Side-chain edits in a nanobody against an Adhaeribacter peptidyl-prolyl cis-trans isomerase

Target isomerase: MLPLKNNLFKVLFSLFLLFGFASCQEEYVDPFDPVKQAADDDALIQEYIARDATIKDYTKTASGLYYIKRQAGTDPQIQSGNTVKAHYIGRFLNGQKFDSSYDKNSPMLVTVDKTGVIKGWTEGLKMMQKGEKATLYIPSALAYGRIGSSNIPPNTVLVFDLEILSVTQ

Starting nanobody: QVQLVETGGGLVQAGGSLRLSCATSGFTVSYNTVGWYRQAPGKERELVASISRDGRTDYADSVKGRFTISRDNAKNTISLEMNSLKPDDTAVYYCNIVPSGVAGIFNWGQGTQVTVSS

In the starting complex, the binder's CDR1 lay along the target loop from K114 to G116, while CDR3 reached the aromatic target residues Y88, Y144 and F160. All structures and outcomes here were computed, and none came from an assay. Numbering is sequential along each chain, and every edit is to the binder.

The first mutant carried I97S, at a CDR3 isoleucine that packed against target G116. The prediction was that it weakened binding relative to the start. No reliable pose emerged; serine was probably too short and polar to cover the glycine.

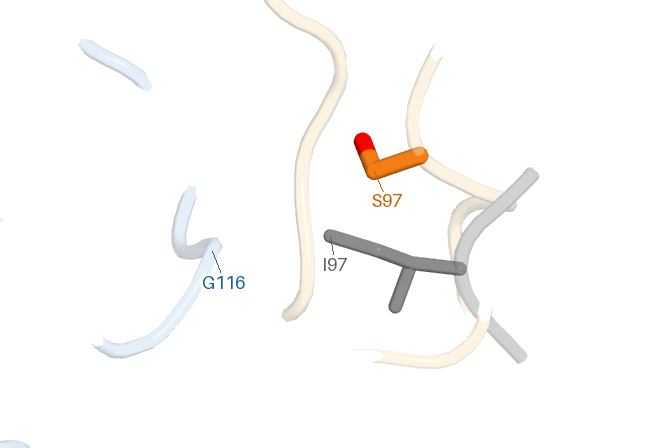
I97S near target G116, with the old side chain gray, the new one orange and target residues blue. The close-ups each come from a single predicted structure, whose polar contacts are dashed; the description keeps to bonds found in a majority of the models.

T28S/A103P/G104H altered both loops. In CDR1, T28 packed and hydrogen-bonded with target K114; in CDR3, A103 made a backbone hydrogen bond to Y144, and G104 grazed G116 to I118 and Y144. This mutant was predicted to bind far more tightly and became the running best. S28 kept the K114 contacts. P103 nestled against target Y88, M108, W121 and F160 and paired backbones with I118, while H104 packed on M108 and bonded to Y144 through its backbone. Filling this hydrophobic pocket plausibly helped, although the mutant did not separate the three edits.

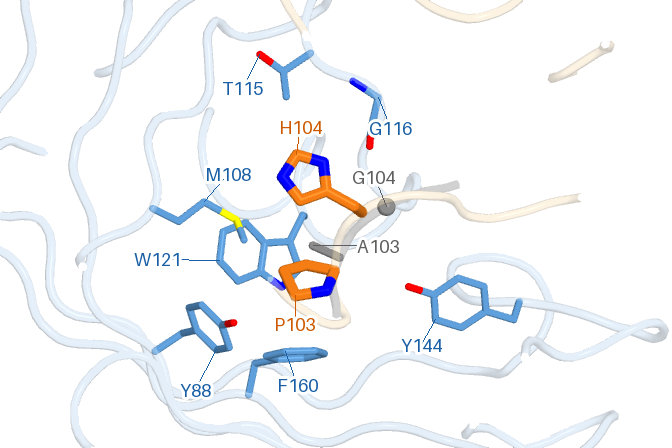
A103P/G104H with target Y88, M108, W121, Y144 and F160.

V102T changed a CDR3 valine that packed against target F98, D99, Y144 and I152, with backbone hydrogen bonds to D99 and Y144. Against the running best, the computed outcome was strongly negative for binding. No dependable pose was found. Threonine is nearly valine's shape, which suggests that its hydroxyl was poorly accommodated.

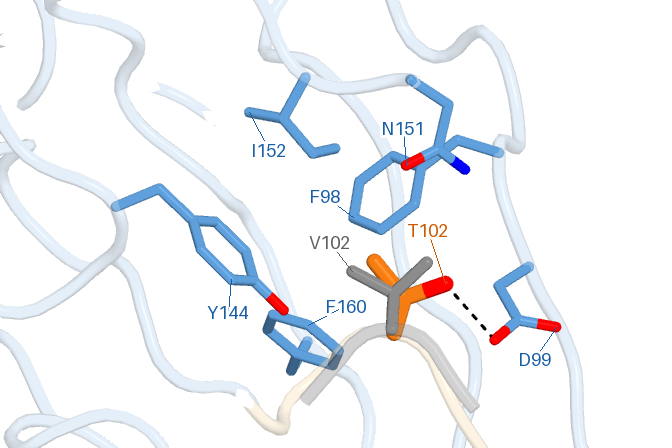
V102T with target F98, D99, Y144 and I152.

I97Q again replaced the isoleucine lying on target G116. With it, the binder was expected to fall far short of the running best. The complex could not be modelled with confidence. As with serine, a polar side chain seemed a poor cover for this patch.

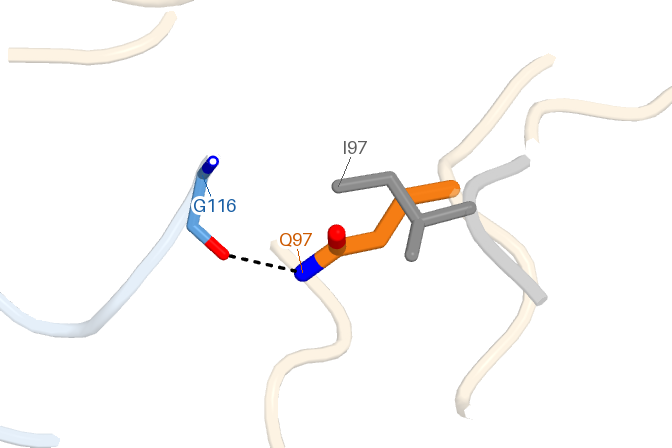
I97Q beside target G116.

V102E put an acid in place of the valine among target F98, D99, Y144 and I152. The prediction was much weaker binding. No convincing pose formed, perhaps because the carboxylate would have been buried near that of D99.

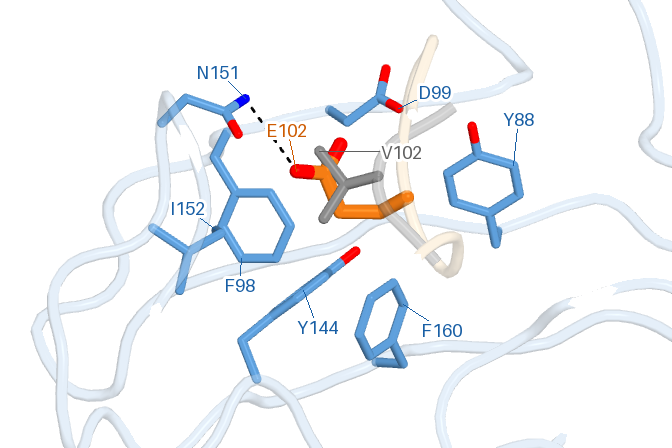
V102E with target F98, D99, Y144 and I152.

F106H replaced a CDR3 phenylalanine that only brushed target S149. This mutant was predicted to bind more tightly and was carried forward. H106 packed against Y144 and S149, and R53 in CDR2 gained a hydrogen bond to target T111. The smaller ring may have fitted this edge more easily.

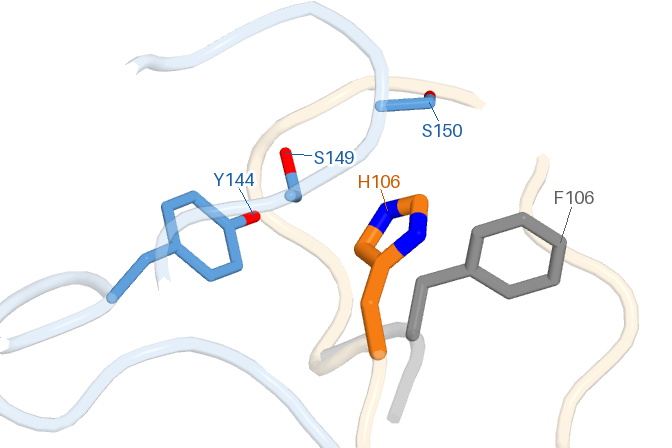
F106H with target Y144, S149 and S150.

G101Y added a large ring at a CDR3 glycine in faint contact with target Y88, D99, K104 and M108. The computed effect on binding was strongly unfavorable. Y101 packed on Y88, K104 and M108 and hydrogen-bonded to target S106 and P107, but binder Y31, R53 and V102 lost contacts with T115, T111 and Y144, respectively. The ring apparently found its place at the expense of the wider fit.

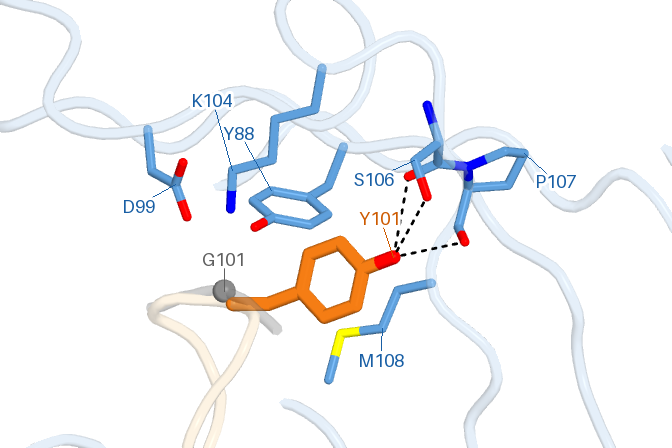
G101Y with target Y88, K104, S106, P107 and M108.

G101Q placed a slimmer side chain at the same lightly touching glycine. This binder was expected to underperform the running best. Q101 packed on target Y88 and M108, and binder Q1 reached K119, but the same bonds to T115 and T111 disappeared, as did that from binder S100 to K104. The loop probably needed glycine's small size or backbone freedom.

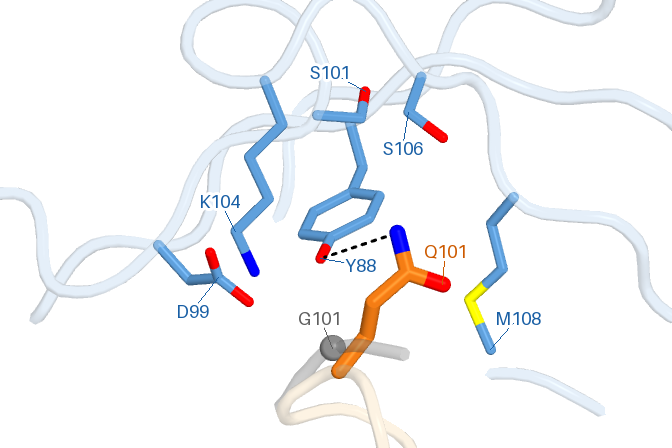
G101Q with target Y88, D99, K104 and M108.

Y31W/P103L/I105M changed three contact residues. Y31 in CDR1 packed on target T111 and K114 and bonded to T115, P103 filled the pocket by W121, and I105 lay along G116 and V117. Together the edits were predicted to weaken binding greatly. There was no trustworthy pose, and no single edit could be blamed.

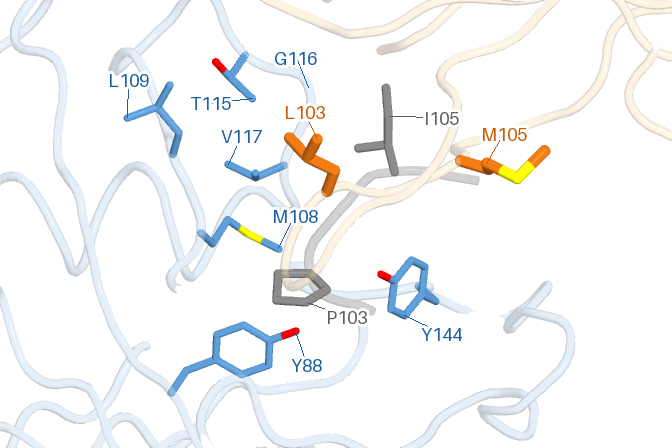
P103L/I105M overlaid on the earlier design's pose, with target M108, G116, V117 and Y144.

S100L replaced a CDR3 serine whose backbone bonded to target K104. The mutant was predicted to bind less tightly than the running best. L100 kept that bond but added no packing, and binder R53 lost T111. The leucine may have been left exposed with nothing to offset the cost.

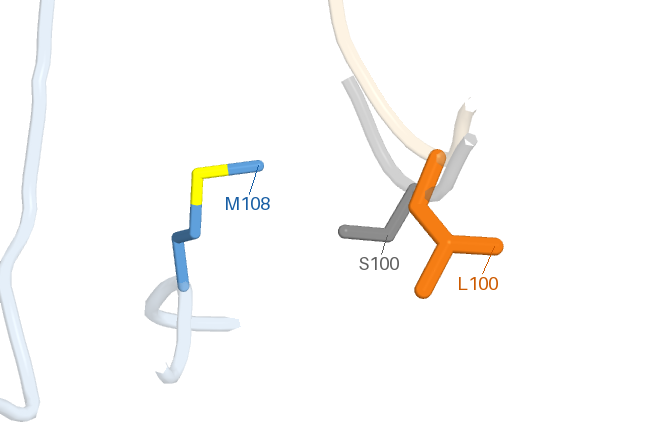
S100L near target M108.

Y31S removed the CDR1 ring that rested on target T111 and K114. Compared with the running best, computed binding fell sharply. S31 retained contact with K114 and the backbone bond to T115 but no longer reached T111, suggesting that the ring's broad surface mattered.

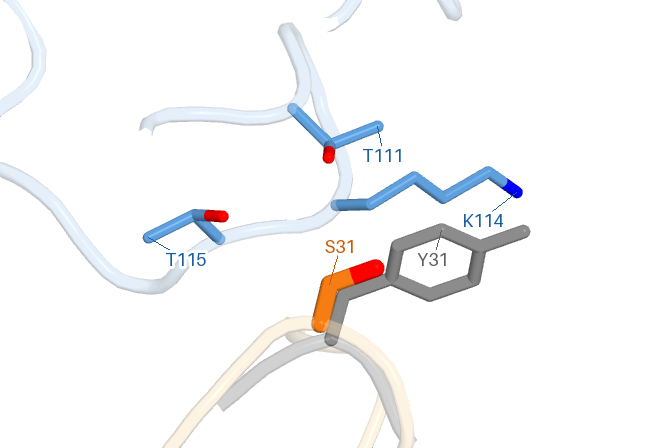
Y31S with target T111, K114 and T115.

N32D/G101Y/P103L combined an edit at CDR1 N32, which hydrogen-bonded to the backbone of target K114 and G116, with edits at the lightly touching G101 and the pocket-filling P103. This binder was expected to trail the running best by a wide margin. D32 lost the K114 bond, Y101 packed on Y88 and M108, and L103 occupied the pocket without the backbone pairing to I118. G101Y had been damaging alone, so the cost of the other edits remained uncertain.

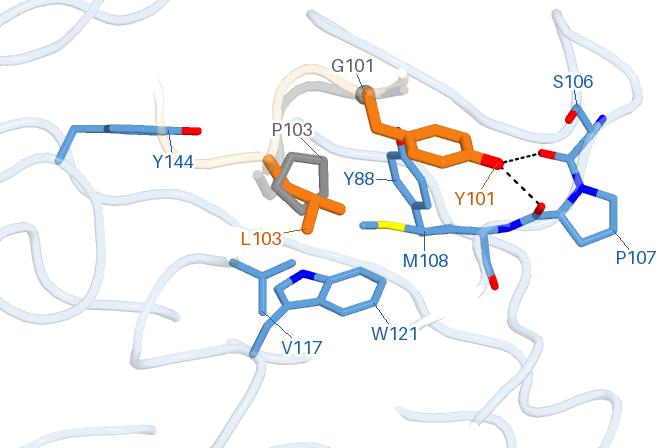
G101Y/P103L with target Y88, M108, V117, W121 and Y144.

V102G removed the side chain packed among target F98, D99, Y144 and I152. The prediction was stronger binding, and this mutant became the running best. G102 made backbone hydrogen bonds to Y88 and D99, P103 traded packing on Y88 for I118, and binder S100 let go of K104. Valine's packing was thus dispensable. The position seemed to reject polar side chains while benefiting from a freer backbone.

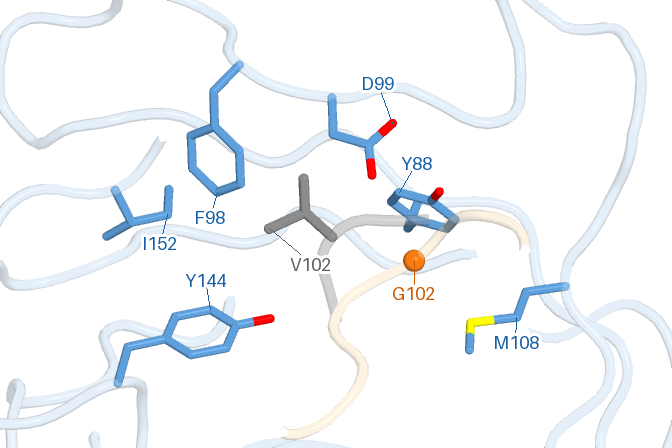
V102G with target Y88, F98, D99, Y144 and I152.

H106L replaced the histidine resting on target Y144 and S149. The mutant was predicted to bind about as tightly as the running best, and histidine was retained. L106 made no lasting target contact, while binder I105 gained packing on I118. Histidine's contacts therefore looked replaceable, and its earlier advantage may have come partly from removing phenylalanine.

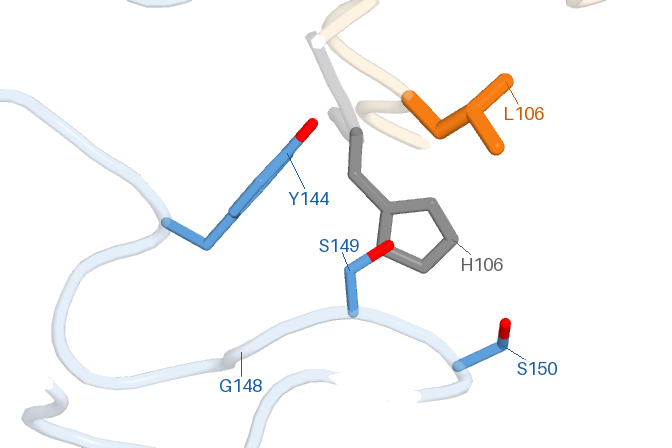
H106L with target Y144, G148, S149 and S150.

S100K introduced a long, charged side chain at a serine that by then had no stable target contact. The computed outcome was strongly negative for binding. K100 only skimmed target Y144 and S149 to N151, while binder Y31 and H104 lost hydrogen bonds to T115 and G116. As with leucine, added bulk may have disturbed the loop's seating.

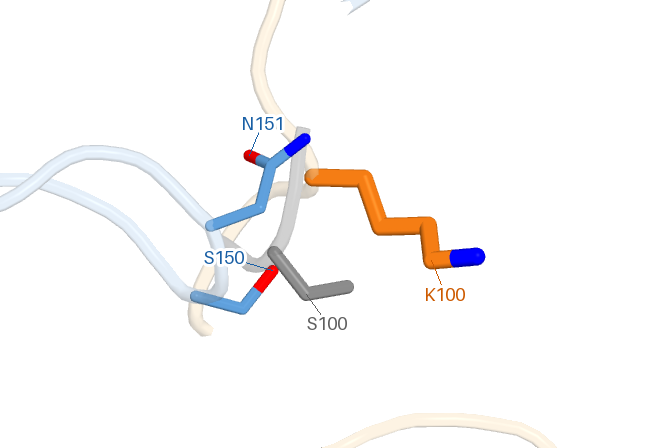
S100K near target S150 and N151, with the old binder overlaid on the new pose.

P103A restored alanine at the proline that packed on target M108, I118, W121 and F160 and paired backbones with I118. With this edit, the binder was expected to fall well below the running best. The pose shifted, and A103 held only a backbone bond to Y144. Binder G101 gained backbone bonds, but S28 and N32 lost their hold on K114. This isolated proline's contribution, probably a combination of filling the pocket and stiffening the loop.

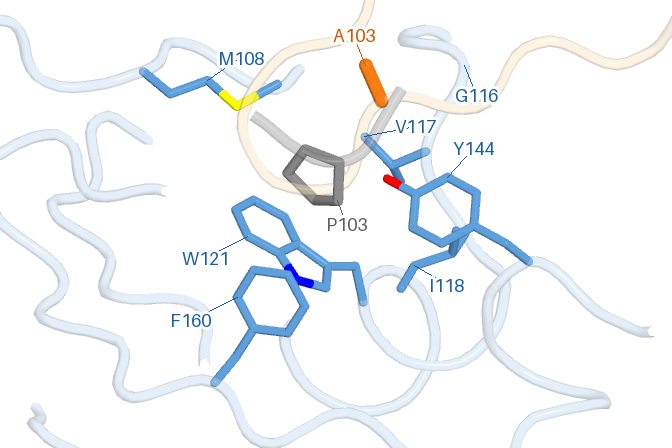
P103A with target M108, I118, W121, Y144 and F160.

The best design overall carried T28S/V102G/A103P/G104H/F106H. It had a confidently modelled interface and was predicted to bind far more strongly than the start.

Final nanobody: QVQLVETGGGLVQAGGSLRLSCATSGFSVSYNTVGWYRQAPGKERELVASISRDGRTDYADSVKGRFTISRDNAKNTISLEMNSLKPDDTAVYYCNIVPSGGPHIHNWGQGTQVTVSS

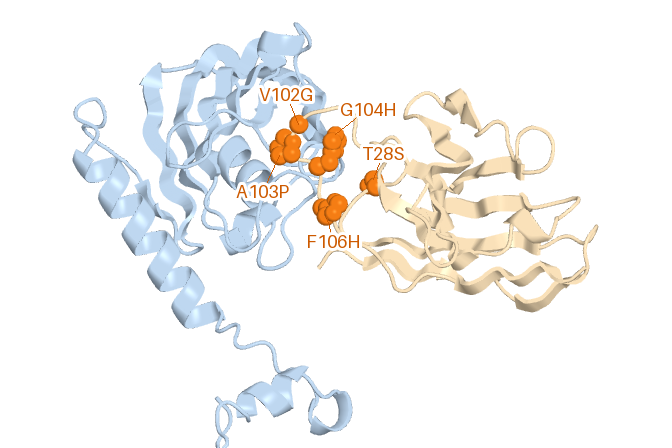
The final complex, with the target pale blue, the binder pale orange and side chains that differ from the start as orange spheres.

The predictions favor a binder that seats proline at 103 among target M108, I118, W121 and F160, preceded by glycines at 101 and 102 and a small residue at 100. Along the target's T111 to V117 stretch, they favor the aromatic Y31 and the nonpolar I97. The hydrogen bonds of binder S28, N32, H104 and I105 complete that surface, although none of these residues was tested alone. Position 106 is more permissive, accepting histidine or leucine. The predictions argue against polar replacements at 97 and 102, added bulk at 100 and 101, and smaller side chains at 31 and 103, and they discourage new contacts that come at the cost of CDR1's hold on the K114 to G116 loop.